Biochemist: The target is a ubiquinone/menaquinone biosynthesis methyltransferase from Bacillaceae.

Target sequence: MRKMVGAEFNELVAFFDGMARTKWLGAIHDTLKEKTGSWQDQDVLDVGCGTGRLLLRGADEAASLTGLDLSTEMIKASQQNFFYHEYSQKSEFIVGDACQLPFSSQQFDLVVSTCVMFLLPVPQEGIREMLRVTKQGGAIAMLNPSVKMSQQEAFQYCKNHGITGFEQTTMLKWANVSTKRHRYDEEGLRLLLQQEGAQDVEHHSVLEGLAMITYAKKR

Starting minibinder: MATPREQRRRRFLVAASQFMMYAASDDDGDIDDEFDALFDETDAANGGEAVYEDMFLAAVKFFRSR

A model of the two together, with the target as the first chain:
């Protein structure tokens, strides 16, 4: 059964790695890194790490970098990327479920997620796990589409900003999935996060309001 | 609280959503009912132990057959 999967999974990995390397998502990753402050001497987890590109941004300064993803092929690609950039010795990549993180409570200084929370049938379950594994006084950050997101709005954004080709393709595909899953307004997400034990919730608009980066502290 | 089957269904929805991001068009219709049926078939075919790759392959076949 699994013997037939190689070509499809190679294309999948290449697509998501290429998406993470686009200017639009790369800029969002840069902003998320900036909003989370210094990773110096911190233990950092990325839930839904894909090919590890967000974690690479802080790999030189962090004490440890841990990535979790449901896909074994994404985890292999993350391991390869960290080996290539010479960060294997401070990294760990684990096949796992965002709603049942295989980590102790209060293990990480910073927990981030850009790729999975809004896809969950019940995002609260994943957010709860993110907060559970975050140290008291630690932080979480996430990327979510906003209630303003639509494929038409994303296309207009691309037109207004001269975004074409693969860059446009990836943004429109992200927008399409977003409209079929979860999108948030700022107040709704703040209330959800506060309900799950976060405080000091801050939102930063990206893509002119079609998405947002949300940062919060664990109390 | 979630049963093992409910957990596998949740993982299936994530896998299918990721494939939809990769391959699907915006003309795909009511996807949730089709995903429930597809999950039932995929999980049964894998003895109630379907993993991400099984679910992704099922999604590939489903969307390519349309």
């Amino acid at each position: 059964m699994r013997k037939m999967v190689g070509a499809e999974f190679n294309e999948l990995v290449a697509f998501f790695d290429g998406m993470a390397r686009t200017k639009w998502l790369g800029a969002i990753h840069d902003t998320l890194k900036e909003k989370t402050g210094s990773w110096q001497d911190q233990d950092v987890l990325d839930v839904g790490c894909g090919t590890g590109r967000l974690l690479l941004r802080g790999a030189d300064e962090a004490a440890s970098l841990t990535g979790l993803d449901l896909s074994t092929e994404m985890i292999k690609a993350s391991q390869q990327n960290f080996f290539y950039h010479e960060y294997s010795q401070k990294s760990e990549f684990i096949v796992g479920d965002a709603c049942q993180l295989p980590f102790s409570s209060q293990q990480f200084d910073l927990v981030v997620s850009t790729c999975v929370m809004f896809l969950l049938p019940v995002p609260q379950e994943g957010i709860r796990e993110m907060l559970r594994v975050t140290k008291q006084g630690g932080a979480i950050a996430m990327l979510n589409p906003s209630v303003k997101m639509s494929q038409q709005e994303a296309f207009q954004y691309c037109k207004n900003h001269g975004i074409t080709g693969f860059e446009q393709t990836t943004m429109l595909k992200w927008a399409n999935v977003s409209t079929k899953r979860h999108r948030y307004d700022e107040e709704g997400l703040r209330l959800l996060l506060q309900q799950e034990g976060a405080q000091d919730v801050e939102h930063h608009s990206v893509l002119e309001g079609l998405a947002m980066i949300t940062y919060a502290k664990k109390r | 609280m979630a049963t093992p089957r409910e957990q596998r269904r949740r993982r299936f929805l994530v896998a299918a959503s990721q494939f939809m991001m990769y391959a699907a068009s915006d003309d795909d219709g009511d996807i949730d009912d089709e995903f429930d049926a597809l999950f039932d078939e995929t999980d049964a075919a894998n003895g109630g132990e379907a993993v991400y790759e099984d679910m992704f392959l099922a999604a590939v076949k489903f969307f390519r057959s349309r």

All structures and binding outcomes discussed here are computed, not measured.

What happens with R10F+R11L+D54S in the binder?

Structural biologist: In helix 1, R10 forms salt bridges with target D97 and E125, while R11 pairs with D97 and contacts L70 and Q100. D54, in helix 3, only grazes the target. Predicted affinity falls, and no reliable pose emerges. The acidic patch probably needs positive partners, though the edits aren't separated.

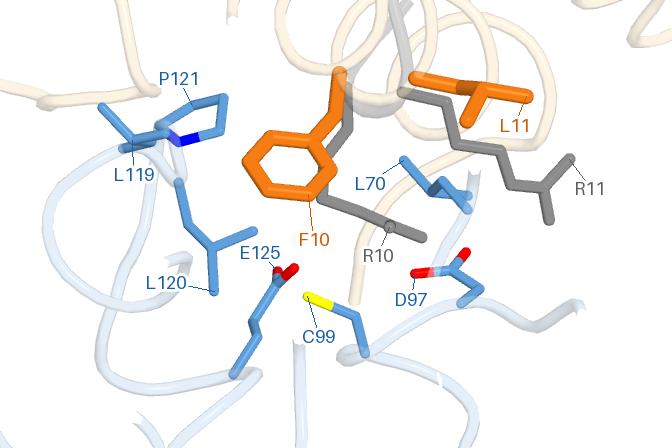
R10F+R11L overlaid on the earlier pose near target D97 and E125, with old side chains gray, new ones orange and target residues blue. These views use one predicted model apiece and draw its polar contacts as dashes; the text counts only contacts that most of the models share.

Biochemist: What about V51L+R64L?

Structural biologist: Loop residue V51 brushes target R2, and R64 in helix 3 pairs with target E8. This is expected to hurt. The binder can't be placed with confidence, plausibly because leucine cannot replace that salt bridge.

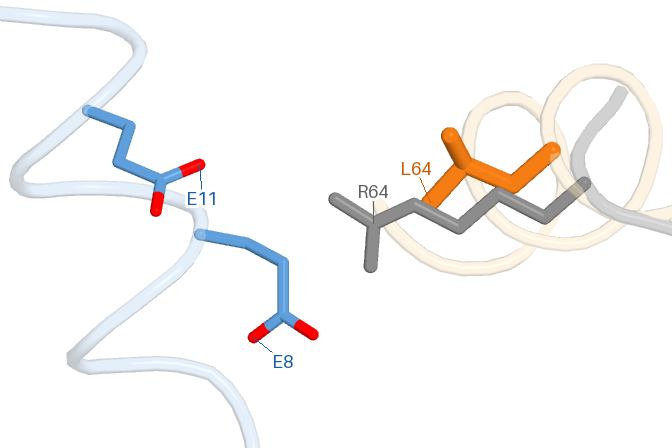
R64L overlaid on the earlier pose, beside target E8 and E11.

Biochemist: And R10L+Y52T?

Structural biologist: Besides its salt bridges, R10 lies against target C99 and P121, while Y52 in helix 3 covers target L70 and S71. It's a predicted loss, with no dependable pose. Losing either the charge or the broad aromatic surface could be responsible.

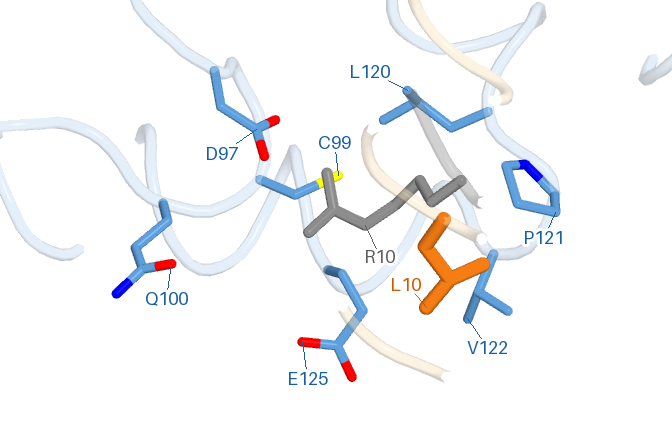
R10L near target D97, P121 and E125.

Biochemist: How does S17E+F35Q fare?

Structural biologist: S17 in helix 1 touches target L119 and hydrogen-bonds to R181, which F35 in helix 2 just reaches. Predicted affinity decreases, and the binding geometry is uncertain. Glutamate may not fit serine's space, or removing phenylalanine may loosen the binder's fold.

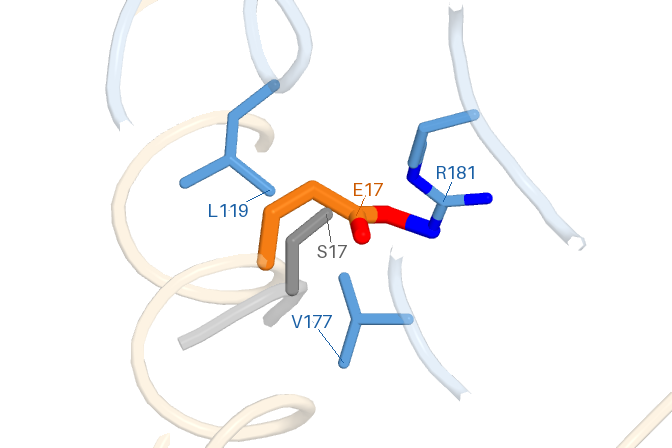
S17E among target L119, V177 and R181.

Biochemist: What does F19V do alone?

Structural biologist: F19 sits in helix 1 with no lasting target contact. Predicted affinity rises sharply, making this the running best. Valine makes no lasting contact either. Elsewhere, binder L57 now meets target E8, and Y22 loses a backbone hydrogen bond to target K173. The smaller residue may let the helices settle differently, but the contacts don't explain so large a change.

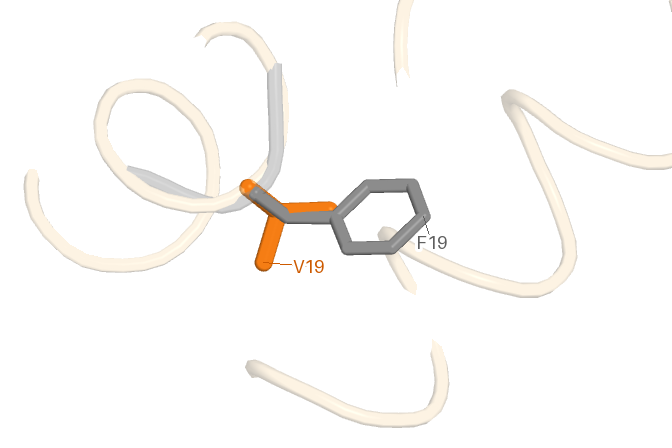
F19V, with no target residue close enough to draw.

Biochemist: With V19 kept, what about Q7R+Q18E+M20E?

Structural biologist: All are in helix 1. Q7 skims target Q100, Q18 skims F16 and L119, and M20 rests on V177 and K180. The combination is expected to hurt. R7 hydrogen-bonds to target Q100 while R11 loses that bond, E18 lies against F16, and E20 adds bonds to N176 and K180. Placing charges beside nonpolar surface may cost more than the new bonds return.

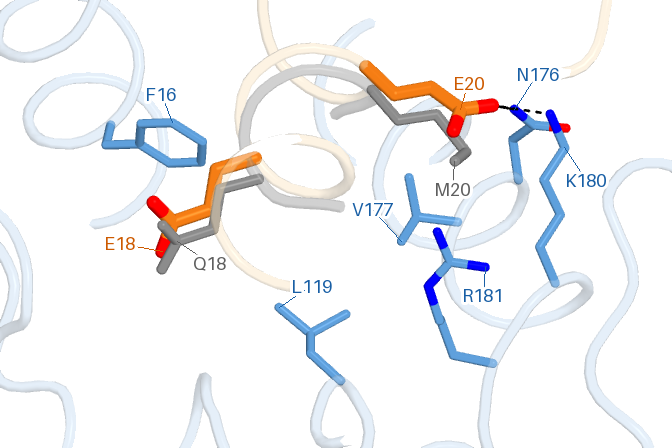
M20E+Q18E near target F16, N176, V177 and K180.

Biochemist: And S17F+M20T+E53S?

Structural biologist: S17 bonds to target R181, M20 covers V177 and K180, and E53 in helix 3 touches F9 and hydrogen-bonds to T72. Predicted affinity falls. F17 reaches target V177, K180 and R181 but gives up L119 and the hydrogen bond. T20 keeps only V177, and S53 only F9. The added bulk apparently doesn't repay those losses.

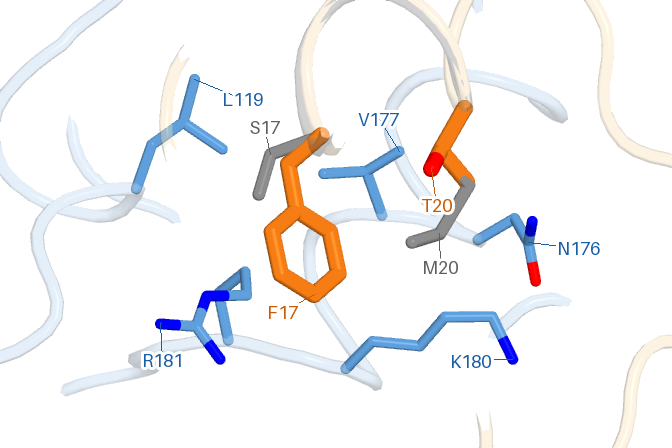
S17F+M20T near target L119, V177, K180 and R181.

Biochemist: What if the step is just Q7R?

Structural biologist: Q7 hardly reaches target Q100, and the edit brings a predicted loss. R7 again bonds to Q100 as R11 lets go, suggesting the arginines compete. Binder R64 gains a salt bridge to target E11, but Y22 loses contact with L12, and E53 its bond to the T72 backbone.

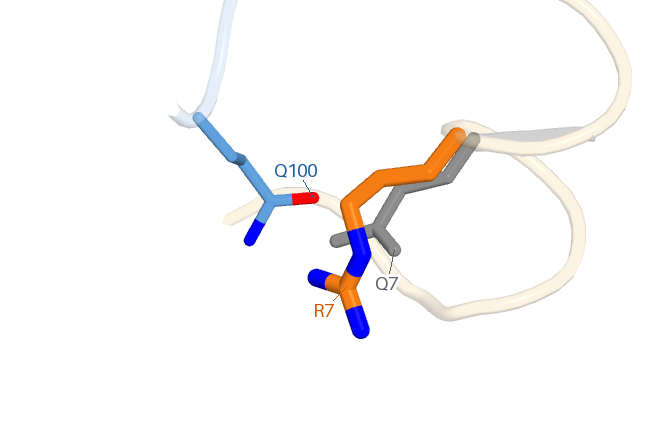
Q7R beside target Q100.

Biochemist: How about Y22M?

Structural biologist: Y22, late in helix 1, hydrogen-bonds to target E8 and E11 and lies across E11, L12, F15 and F16. Predicted affinity is about level, so the running best stands. Methionine keeps the packing without those bonds, and its binder neighbors gain contacts. Nonpolar coverage seems to matter more here than the hydroxyl.

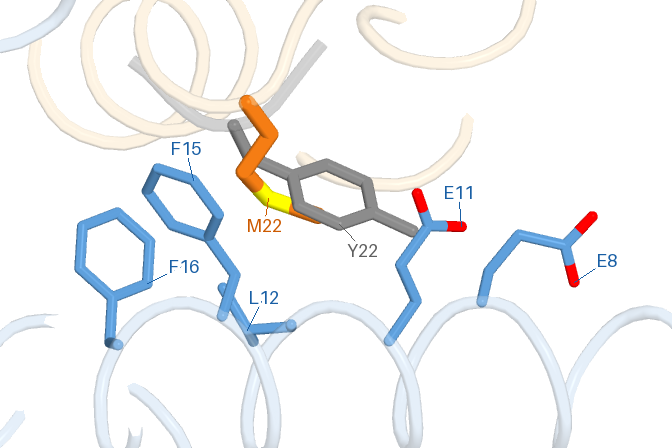
Y22M near target E8, E11, L12, F15 and F16.

Biochemist: What comes of M21V+R64N?

Structural biologist: M21 in helix 1 nestles among target F16, M19, K173, W174 and V177, and R64 pairs with E8. The predicted loss is large, with no trustworthy pose. Short, branched valine probably can't fill that pocket, and asparagine lacks arginine's charge. Either could dominate.

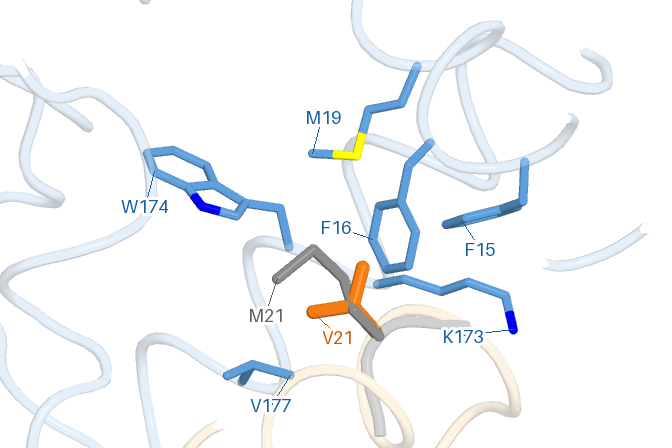
M21V among target F16, M19, K173, W174 and V177.

Biochemist: And A15I+A24G?

Structural biologist: A15 in helix 1 has no persistent target contact, and loop residue A24 makes a backbone hydrogen bond to target K173. Predicted affinity increases, and both edits join the running best. I15 reaches target L70, while G24 keeps the bond. Binder V14 and Q18 gain target L119 and Y52 bonds to S71, though R10 releases D97 and C99, and Y22 leaves F16. Extra hydrophobic contact, a more flexible turn, or both may contribute.

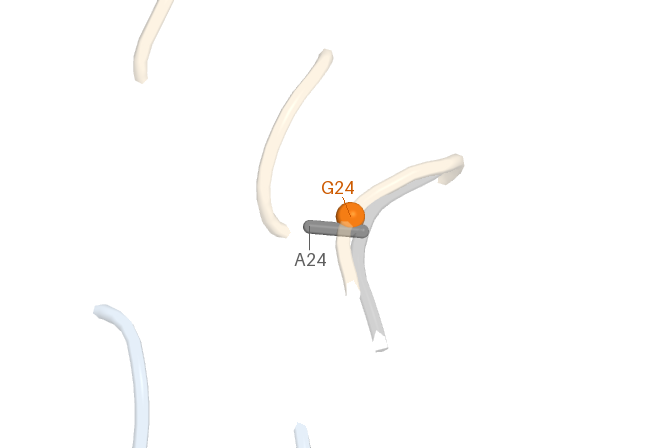
A24G, with no target residue near enough to draw.

Biochemist: What does Y22M do on this background?

Structural biologist: Y22 now hydrogen-bonds to target E11 and touches E11, L12 and F15. Predicted affinity is essentially unchanged, so the edit isn't kept. M22 covers the same residues and adds a backbone hydrogen bond to target K173, apparently an even trade.

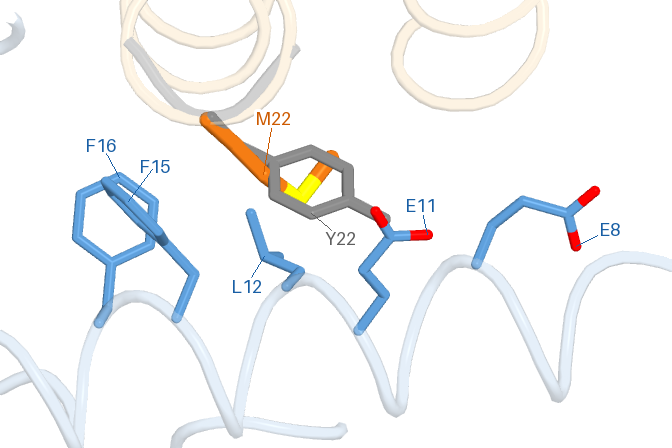
Y22M beside target E11, L12 and F15.

Biochemist: What about D28W?

Structural biologist: D28, in a loop, only brushes target K180. The edit is expected to hurt. Tryptophan leans on K180 and makes a backbone hydrogen bond to it, and binder D26 pairs with target K173, though Q18 leaves L119. The contacts don't explain the result; perhaps the loop prefers a small polar residue.

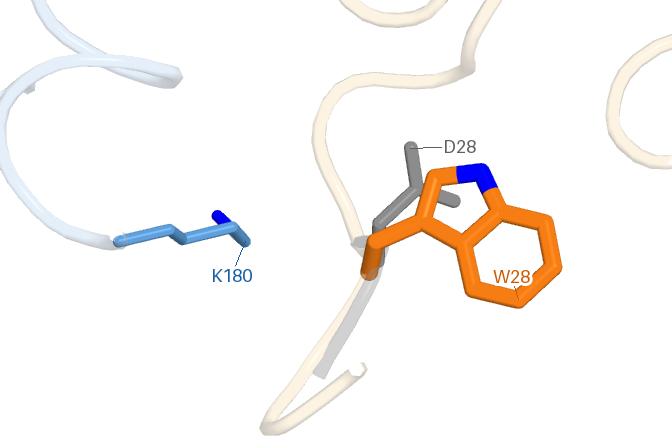
D28W beside target K180.

Biochemist: And M20L+M21D+D26E?

Structural biologist: M20 lies on target V177 and K180, M21 fills its pocket, and loop residue D26 hydrogen-bonds to target Q151. Predicted affinity falls steeply. L20 keeps its partners and E26 touches Q151 without the bond, but D21 retains only target F16 and V177. A short, charged side chain in a largely hydrophobic pocket is the likeliest cause, though it isn't isolated.

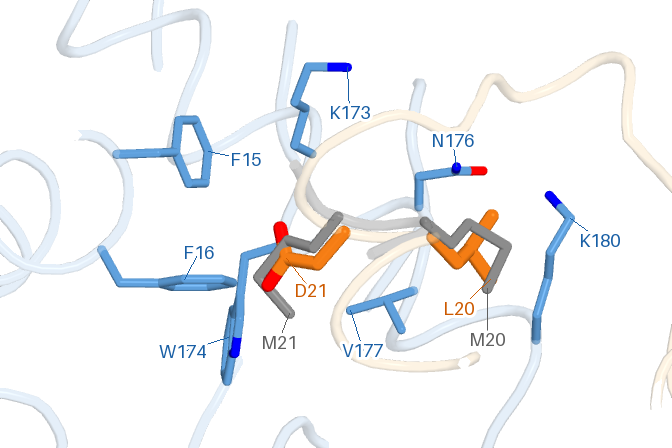
M21D+M20L near target F16, W174, V177 and K180.

Biochemist: How does D28A+R64L compare?

Structural biologist: D28 grazes target K180, while R64 now bridges both E8 and E11. Predicted affinity decreases. A28 still grazes K180, but L64 has no stable partner, which points toward the missing salt bridges.

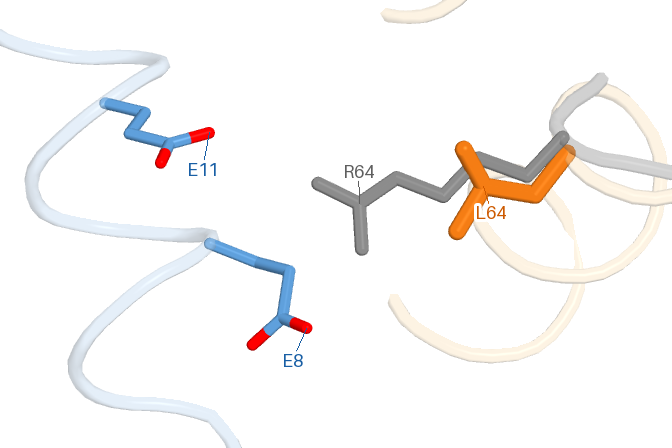
R64L near target E8 and E11.

Biochemist: What about G24D+F56I+R64E?

Structural biologist: G24 has its backbone bond to target K173, F56 in helix 3 covers E8, F9 and L12, and R64 pairs with E8 and E11. This is expected to hurt badly. D24 gains a salt bridge to target K173, but I56 loses E8, and E64 puts a negative charge beside it. Repulsion plausibly compounds the reduced packing.

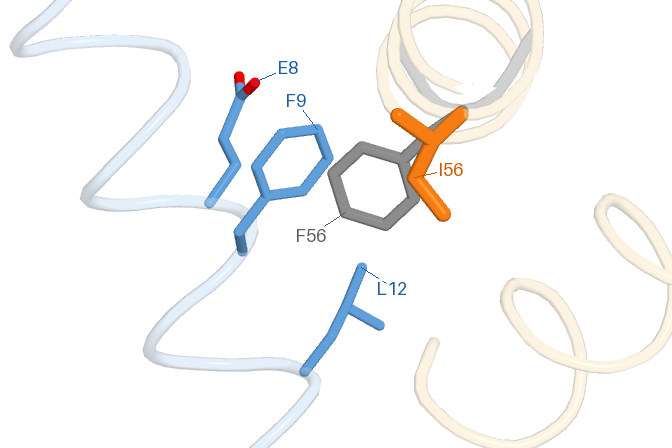
F56I against target E8, F9 and L12.

Biochemist: And Q7N+M20L?

Structural biologist: Q7 skims target Q100, and M20 rests on V177 and K180. Predicted affinity holds roughly steady, and neither edit is kept. Both new residues touch the target only lightly. Binder R10 regains target D97 and C99 while V14 and Q18 lose L119, so the shifts may cancel.

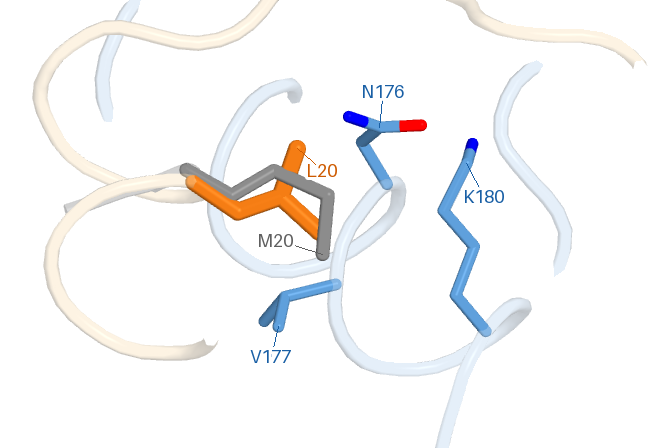
M20L near target N176, V177 and K180.

Biochemist: What happens with Y22M+A23L+F35L?

Structural biologist: Y22 contacts target E11, L12 and F15, its neighbor A23 has no regular target partner, and F35 just reaches target R181. It's a predicted gain, and this becomes the running best. M22 keeps the packing and trades the E11 hydrogen bond for a backbone one to target K173. L23 brushes target E11 and K173, and L35 brushes R181. Since Y22M alone is neutral, one or both leucines probably contribute, perhaps through the binder's own packing.

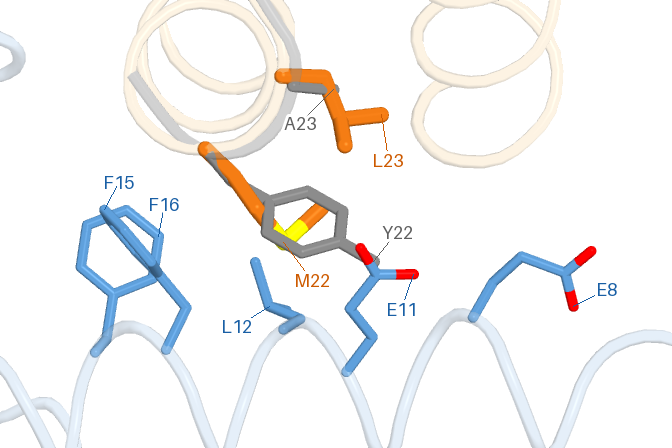
Y22M+A23L near target E11, L12 and F15.

Biochemist: Which design is best overall?

Structural biologist: That one, carrying A15I+F19V+Y22M+A23L+A24G+F35L. Its modelled interface is confident, and its predicted affinity is far above the start's.

Its sequence: MATPREQRRRRFLVIASQVMMMLGSDDDGDIDDELDALFDETDAANGGEAVYEDMFLAAVKFFRSR

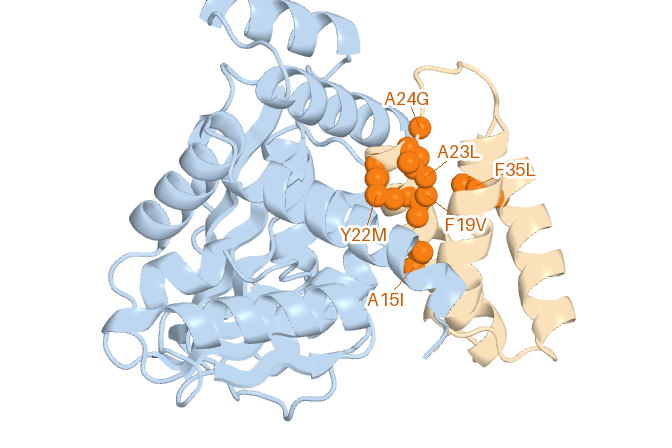
The final complex, with the target pale blue, the binder pale orange and side chains that differ from the start as orange spheres.

Biochemist: So what does this target want from a binder?

Structural biologist: The predictions favor a hydrophobic center flanked by complementary charges. Helix 1 supplies a long nonpolar M21 for the pocket around target F16, M19 and W174, with V14 and I15 on target L70 and L13 on P121. Binder position 22 accepts tyrosine or methionine, and position 20 seems to tolerate leucine as well as methionine. In helix 3, aromatic Y52 and F56 cover target L70, F9 and L12.

Around that center, they favor binder arginines at 10, 11 and 64, facing target E125, D97 and the E8/E11 pair respectively, with small polar S17 and acidic D32 meeting target R181. Much of this rests on modelled contacts and combined edits. The clearest single preference is valine over phenylalanine at binder position 19, off the contact surface.

They disfavor removing those arginines, shortening or charging position 21, and placing an acid at 64. They also disfavor arginine at 7 and tryptophan at 28, where new contacts come with lower predicted affinity.